Side-chain substitutions in a minibinder against catechol 2,3-dioxygenase

The target was catechol 2,3-dioxygenase from Chloroflexota, or possibly one domain of it.

Target sequence: MKTQRLNHLQIAVTDLDRSLAFYEGLFGMQELFRAGPDMVFLKSPNADDLFTLRRVDEPLDTTAGGLQHFGFTVSKEAHVAAVEEVRAFGAEIIEVGQHGDGAAYVYLKDPDGYVIEIGT

Starting binder sequence: MKELIERFRAKGTEALTELLEHGFSELMSYAVVLNRLHTAFEKAEDIEETERKINRAISLMDEAIEAVRKGDKEKVRKYRDELEALLN

In silico complex, binder last:
């Protein structure tokens, strides 16, 4: 079989309200649906990507599971302004730079320590 | 139209909650289809056609909830496929 695209990503979070505030506030993601009290389905504006938050009671070590990072596409304008927007929001920037082909990158942490790349 | 879209979102949360609570593997495929429908409804230009589709989607989700409560896996798959067909 052949895939067409990444269908969805689900991450575990320790505080659902905190994570909602982060993804809605910084990235403008929209809550569409829930399943029970602990699962929330988000999407990007004007798109049909699916990003799911699942609250867990156990402590998380987001560096232990082999997930290096995941990324979101933003506009070229937002990408240029990304460092300033992330700082104004109060999120931790890990690294800013360029890939070997010259493409810029920004890495930041979400509230549980997941690494996010902002791209175009 | 906003009122109907909000009813769709509320029904979607109800249906997804039932799928989760009853342990149906179709939970994520329903979530994907409902997300695609919501995006399509927000972008639609033909108001009357879109309202018919939203009402149909709500009805299908009511049927799906009943199928979930009865443990009818064949109908749960059928209603997901009917929901997806609304995208055409």
């Amino acid at each position: 079989m052949k895939t067409q695209r990444l269908n969805h990503l689900q991450i575990a979070v320790t505080d659902l309200d905190r994570s909602l505030a982060f993804y809605e506030g910084l990235f403008g993601m929209q809550e569409l649906f829930r399943a029970g009290p602990d699962m929330v389905f988000l999407k990007s504006p004007n798109a049909d990507d699916l990003f799911t938050l699942r609250r867990v009671d156990e402590p998380l070590d987001t560096t232990a599971g082999g997930l290096q990072h995941f990324g979101f596409t933003v506009s070229k304008e937002a990408h240029v302004a990304a460092v300033e927007e992330v700082r104004a929001f109060g999120a931790e920037i890990i690294e800013v730079g360029q890939h070997g082909d010259g493409a810029a990158y920004v890495y930041l942490k979400d509230p549980d320590g997941y690494v996010i790349e902002i791209g175009t | 139209m906003k009122e109907l879209i909000e009813r769709f979102r509320a029904k979607g949360t109800e249906a997804l909650t039932e799928l989760l609570e009853h342990g149906f593997s179709e939970l994520m495929s329903y979530a994907v289809v409902l997300n695609r429908l919501h995006t399509a409804f927000e972008k639609a230009e033909d108001i009357e056609e879109t309202e018919r589709k939203i009402n149909r989607a709500i009805s299908l989700m009511d049927e799906a909830i009943e199928a979930v409560r009865k443990g009818d896996k064949e109908k749960v798959r059928k209603y997901r496929d009917e929901l997806e067909a609304l995208l055409n």

All structures and outcomes described here are predictions from a structural model, plausible but untested by experiment.

1. Thr13Asn/Asn35Met outperformed the starting binder in silico and became the current lead. In the binder's second helix, Met35 gave up the asparagine's hydrogen bonds to the backbone of target Asp48 and Asp49, but kept its packing against Leu32, Lys43 and Asp48 and also reached Leu50. A flexible nonpolar chain plausibly suited the two leucines. In the first helix, Asn13 retained the hydrogen bond to the backbone of target Arg34 and shifted its packing to Phe33, so either substitution may have helped.

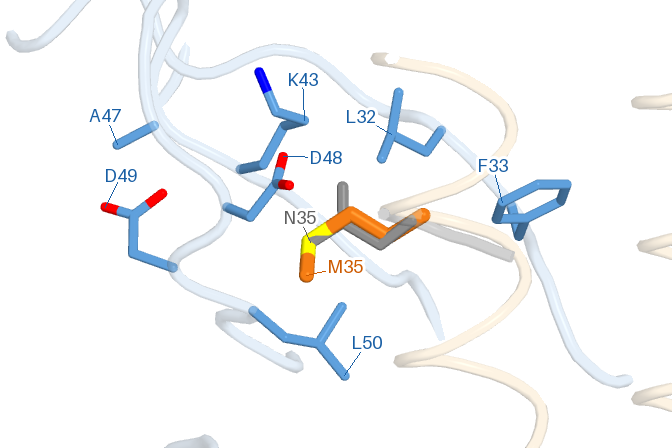
Asn35Met near target Leu32, Lys43, Asp48 and Leu50, with the old side chain gray, the new one orange and target residues blue. These views use one predicted model apiece and draw its polar contacts as dashes; a bond that most other predictions lack is treated as absent in the text.

2. Arg9Lys/Leu16Arg/Leu34Phe/Thr39Ile was strongly disfavored by the calculation relative to the current lead. The binder could not be placed reliably, leaving its new contacts unknown. Leu16 had rested on target Phe33, Ala35 and Phe41, and putting a charge on that nonpolar patch was one possible cause.

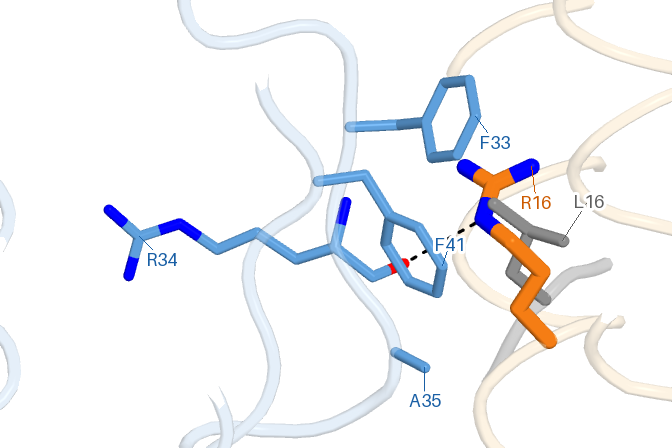
Leu16Arg beside target Phe33, Ala35 and Phe41.

3. Phe8Ile/Met28Leu was inferior to the current lead by the score. In the first helix, Ile8 only grazed target Phe33, where the phenylalanine ring had packed. In the second, Leu28 kept the methionine's contact with target His8 but lost Phe41. Both replacements apparently lacked the reach to cover these aromatic rings.

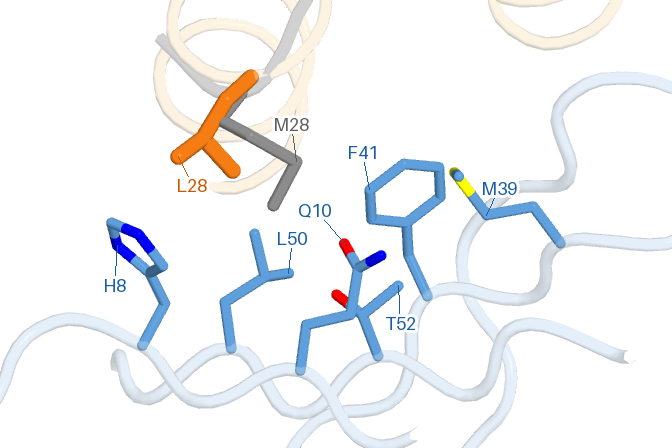
Met28Leu with target His8 and Phe41.

4. Leu34Phe/Met35Phe underperformed in silico. Binder Phe34 lay against target Phe33, as the leucine had. Phe35 added contacts with target Phe33, Phe41 and Leu42 but left Asp48, against which binder Thr39 also stopped packing. The bulky rings may have favored the target's strands at the expense of its Asp48 loop.

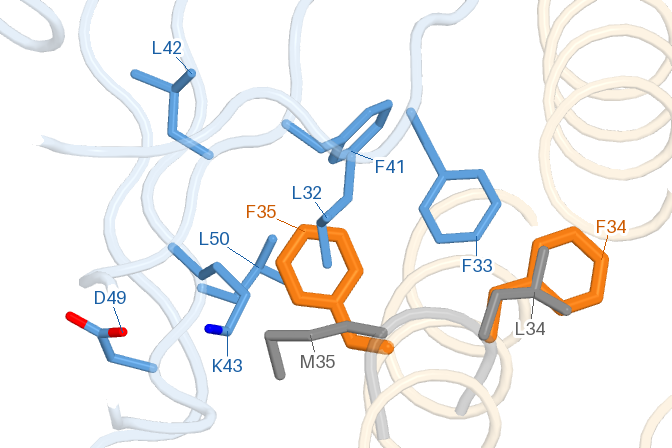
Leu34Phe and Met35Phe among target Leu32, Phe33, Phe41 and Leu50.

5. Arg9Gln/Gly12Phe/Asn13Leu/Met35Leu was far inferior by the score, and the model found no dependable arrangement for the complex. Binder Gly12 had sat just within reach of target Phe33, so a large ring there may have crowded the interface. Leu13 also lacked a side chain able to hydrogen-bond to target Arg34. Neither explanation could be checked against new contacts.

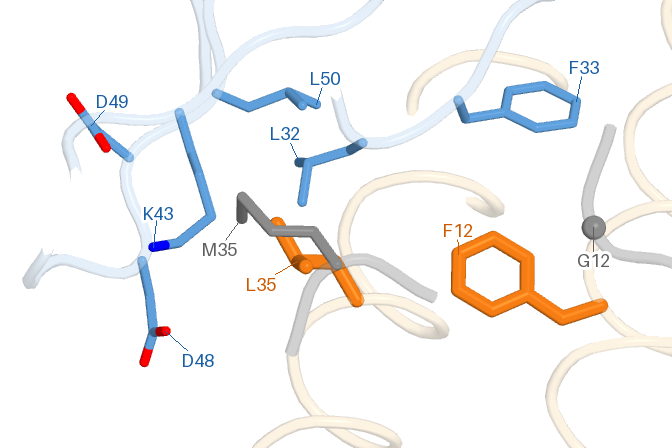
Gly12Phe and Met35Leu with target Leu32, Phe33, Asp48 and Leu50.

6. Phe8Leu/His38Thr was disfavored by the calculation. Binder Phe8 had packed against target Phe33 and binder His38 against target Leu32, whereas both smaller replacements merely brushed Phe33. Binder Thr39 also lost its packing with target Asp48. Removing the two rings probably left the Leu32–Phe33 strand less well covered.

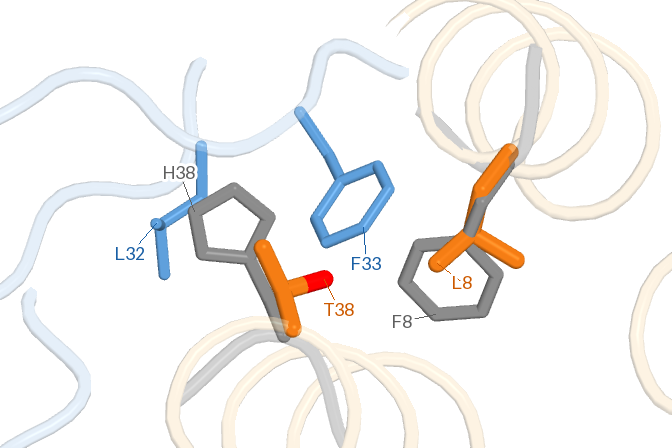
Phe8Leu and His38Thr near target Leu32 and Phe33.

7. Gly12Ala/Asn13Thr/His22Arg/Ala44Gly was superior by the score and became the current lead, with Met35 carried forward. Ala12 settled against target Phe33, which glycine had scarcely reached; its methyl group may have filled a small gap while steadying the helix. The restored Thr13 traded packing on target Phe33 for Arg34 and kept the hydrogen bond to that residue's backbone. Binder Arg9 lost its hydrogen bonds to the backbone of target Glu31 and Leu32. Positions 22 and 44 had no persistent target contact before or after, and no substitution could be credited alone.

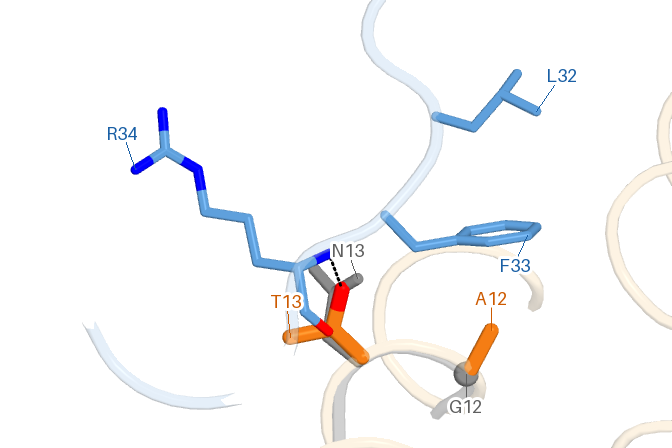
Gly12Ala and Asn13Thr alongside target Leu32, Phe33 and Arg34.

8. Arg36Tyr/Thr39Leu greatly underperformed the new lead in silico. In the second helix, Leu39 packed against target Lys43 and Asp48 but could not donate the threonine's hydrogen bond to Asp48. Tyr36 formed one instead, at the cost of a positive charge beside that acid. Binder Arg9, Met35 and His38 also lost packing contacts, suggesting a disturbance beyond the substituted sites.

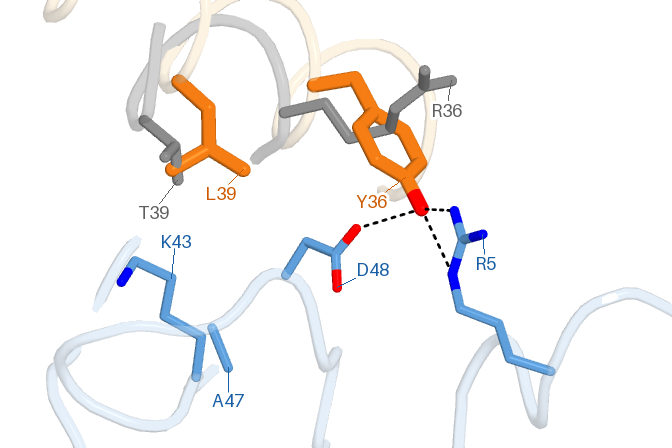
Arg36Tyr and Thr39Leu near target Lys43, Ala47 and Asp48.

9. Arg9Thr/Leu16Ile/Leu20Val/Arg36Lys was heavily disfavored by the calculation. Ile16 kept target Phe33 and Phe41 and added Ala35, but the shorter Val20 lost target Met39. Thr9 and Lys36 hardly reached target Phe33 and Asp48, the arginines' respective partners. Binder Phe8 and Leu27 lost their packing too, and new contacts from binder Thr39 apparently did not offset this thinner coverage.

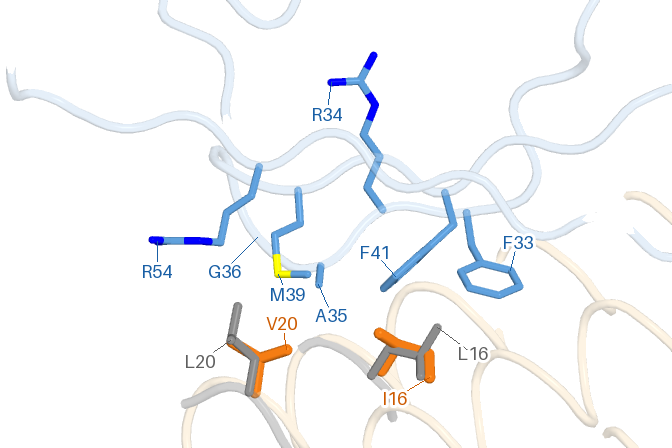
Leu16Ile and Leu20Val with target Phe33, Ala35, Met39 and Phe41.

10. Phe8Leu/Met28Ile was inferior by the score. Leu8 lost the contact with target Phe33, and Ile28 retained target His8 but not Phe41, although binder Leu16 and Thr17 gained packing around target Ala35. The resemblance to variant 3 suggested that nonpolar character was insufficient at these positions without the appropriate length and shape.

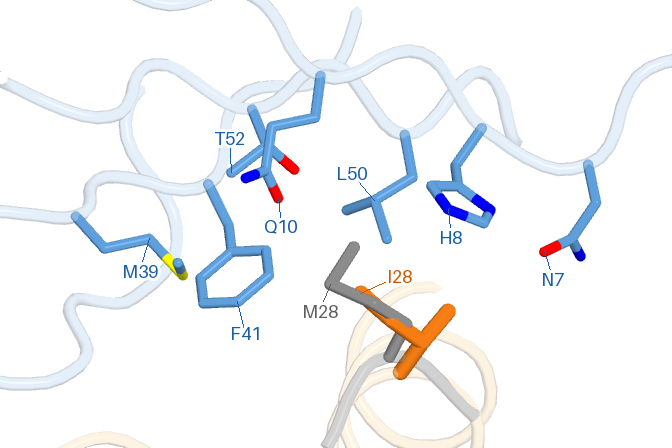
Met28Ile beside target His8 and Phe41.

11. Leu16Lys/Leu27Val underperformed by a wide margin in silico. Lys16 still lay against target Phe33 and Phe41, but probably paid a penalty for bringing its charge onto a nonpolar surface. Val27, one carbon shorter than leucine, no longer reached target Met39. Binder Leu20 also lost that methionine, while binder Phe8 and Arg9 parted from target Phe33.

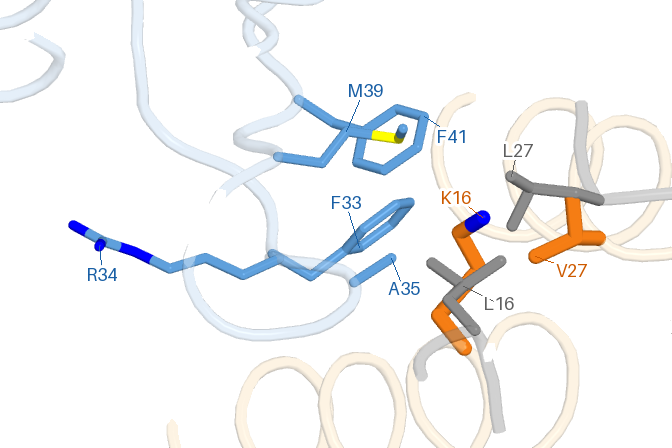
Leu16Lys and Leu27Val near target Phe33, Met39 and Phe41.

12. Arg9Lys/Met35Arg was far inferior by the score. Lys9 kept target Phe33 and added Leu32. Arg35 formed a salt bridge with target Asp48 and stayed against Leu32 and Leu50, but lost Lys43. The salt bridge may not have repaid the cost of shielding a charge from water beside two leucines and near a positive lysine.

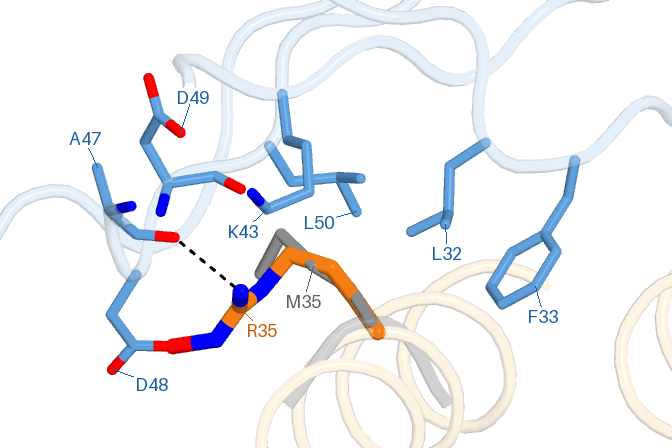
Met35Arg among target Leu32, Lys43, Asp48 and Leu50.

13. Phe8Leu/Leu27Glu/Val32Leu/Glu42Ser was strongly disfavored by the calculation. Leu8 again lost target Phe33, and charged Glu27 only skimmed target Met39, where leucine had packed. These losses probably outweighed the gain at binder position 32, which kept target Asn7 and added Leu50. Ser42 surrendered only a marginal contact with target Gln30.

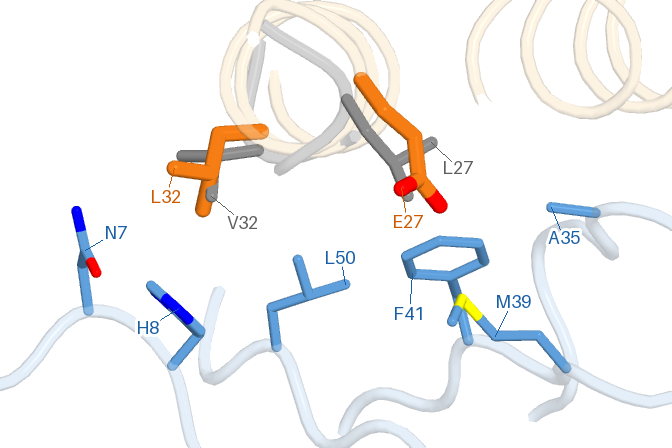
Leu27Glu and Val32Leu with target Asn7, Met39, Phe41 and Leu50.

14. Met28Val/Thr39Val underperformed in silico. Val28 touched target His8 but missed Phe41, as leucine and isoleucine had. Val39, similar to threonine in shape but without its hydroxyl, lost both the hydrogen bond and the packing with target Asp48 and leaned on Lys43 instead. Either substitution could have accounted for the decline.

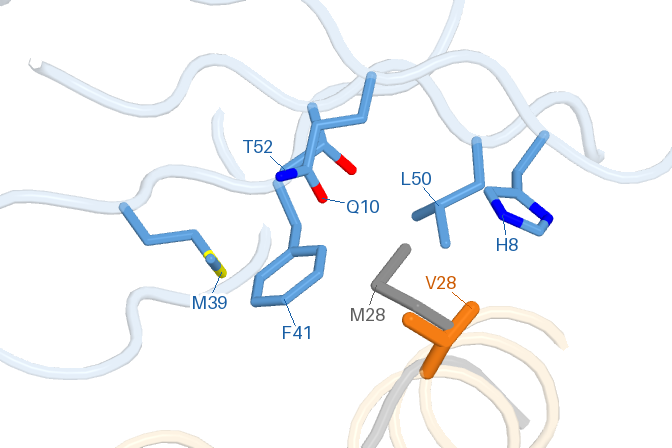
Met28Val near target His8 and Phe41.

15. Arg9Glu/Leu34Lys was greatly inferior by the score, and no trustworthy binding geometry emerged. Both original residues had packed against target Phe33, one from each helix. Reversing one charge and introducing another around that ring may have disrupted the site, though no new contacts were available to show this.

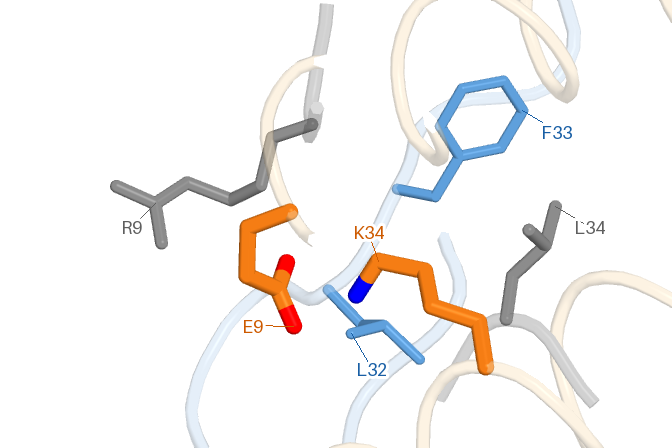
Arg9Glu and Leu34Lys beside target Leu32 and Phe33.

16. Leu16Val/Leu27Met/Leu34Asn/Thr39Gln was sharply disfavored by the calculation. Target Phe33 lost its packing with binder positions 8, 9 and 16, and faced polar Asn34 in place of leucine. Met27 made only glancing contact with target Met39, and Gln39 hydrogen-bonded to target Lys43 instead of Asp48. Erosion of the nonpolar cluster around Phe33 was a likely contributor.

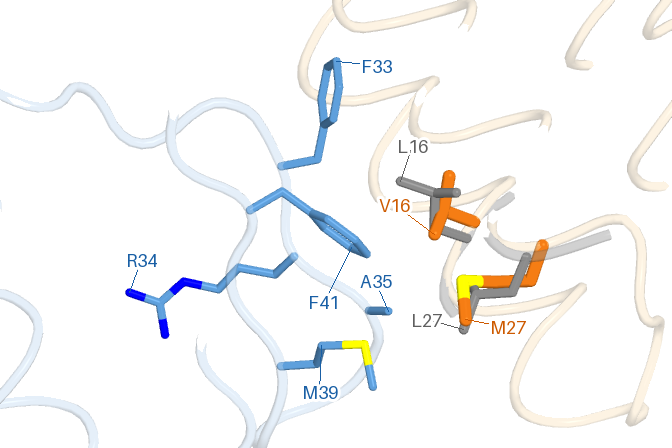
Leu16Val and Leu27Met with target Phe33, Ala35, Met39 and Phe41.

17. Ala12Ile/Thr39Asn severely underperformed in silico. Ile12 still contacted target Phe33, but binder Phe8 and Arg9 no longer did, and binder Thr13 lost its hydrogen bond to target Arg34. The larger side chain may have wedged the first helix away from the strand. Asn39 preserved the hydrogen bond to target Asp48 but not the threonine's packing.

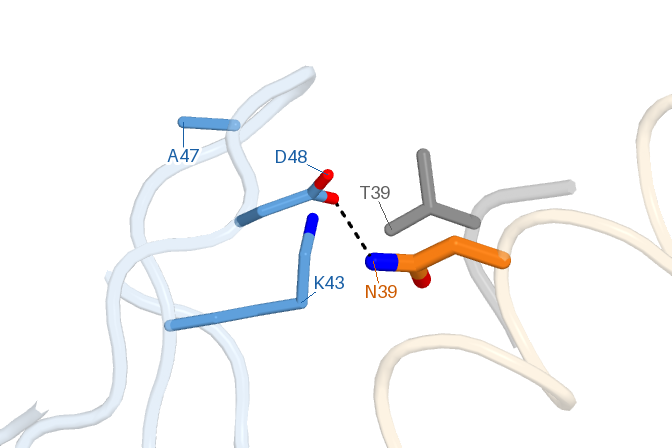
Thr39Asn near target Lys43, Ala47 and Asp48.

18. Leu20Ile/Arg36Asp was disfavored by the calculation. Ile20 maintained the leucine's contacts with target Ala35 and Met39. Asp36, however, placed a negative charge close to target Asp48, where arginine had packed. Repulsion between the acids was the simplest explanation, although an effect of Ile20 could not be excluded.

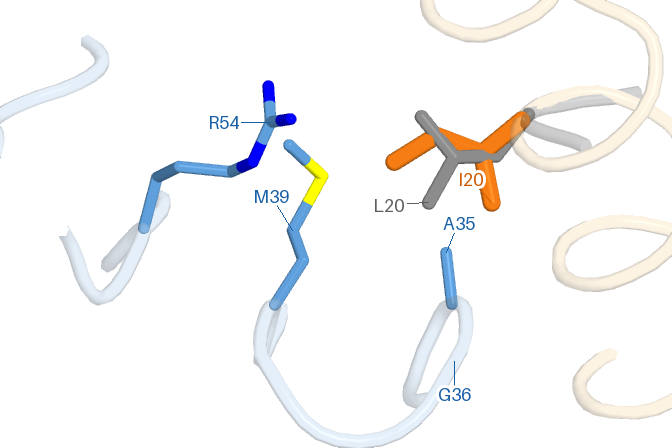
Leu20Ile beside target Ala35 and Met39.

Variant 7 was the best design overall, far superior to the start by the score and with a confidently predicted interface. It carried Gly12Ala/His22Arg/Asn35Met/Ala44Gly, position 13 having returned to threonine.

Final binder sequence: MKELIERFRAKATEALTELLERGFSELMSYAVVLMRLHTAFEKGEDIEETERKINRAISLMDEAIEAVRKGDKEKVRKYRDELEALLN

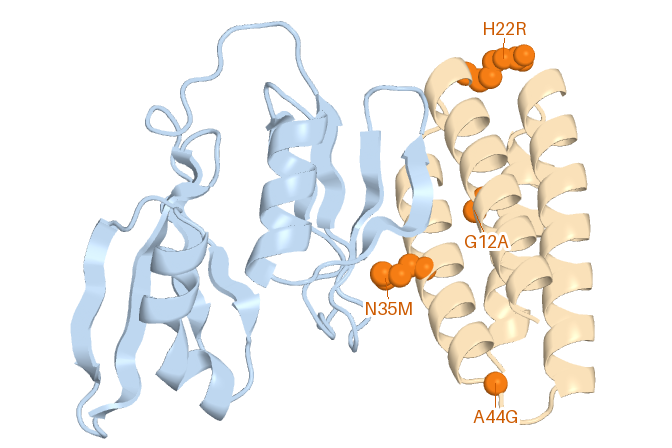
The final complex, with the target pale blue, the binder pale orange and side chains that differ from the start shown as orange spheres.

Because substitutions were always made together, the preferences of individual positions remained inferences. The predictions favored a closely fitted, largely nonpolar surface over target Phe33, Ala35, Met39 and Phe41. Around target Phe33, this meant an aromatic ring at binder position 8, the long arginine chain at 9, a small alanine at 12, and leucines at 16 and 34. Binder Leu20 and Leu27 covered target Met39, while binder Met28 had the reach to span target His8 and Phe41. Alongside this patch, binder Thr13 and Thr17 supplied hydrogen bonds to the target backbone.

Near the target's Asp48 loop, the predictions favored flexible, uncharged methionine at binder position 35, arginine at 36, and a threonine at 39 that both packed against the acid and hydrogen-bonded to it. They disfavored variants with new charges at binder positions 16, 27, 34 or 35, an acid at 36, bulk at 12, or shorter side chains at 8 and 28. An added hydrogen bond or salt bridge did not rescue such designs in the model.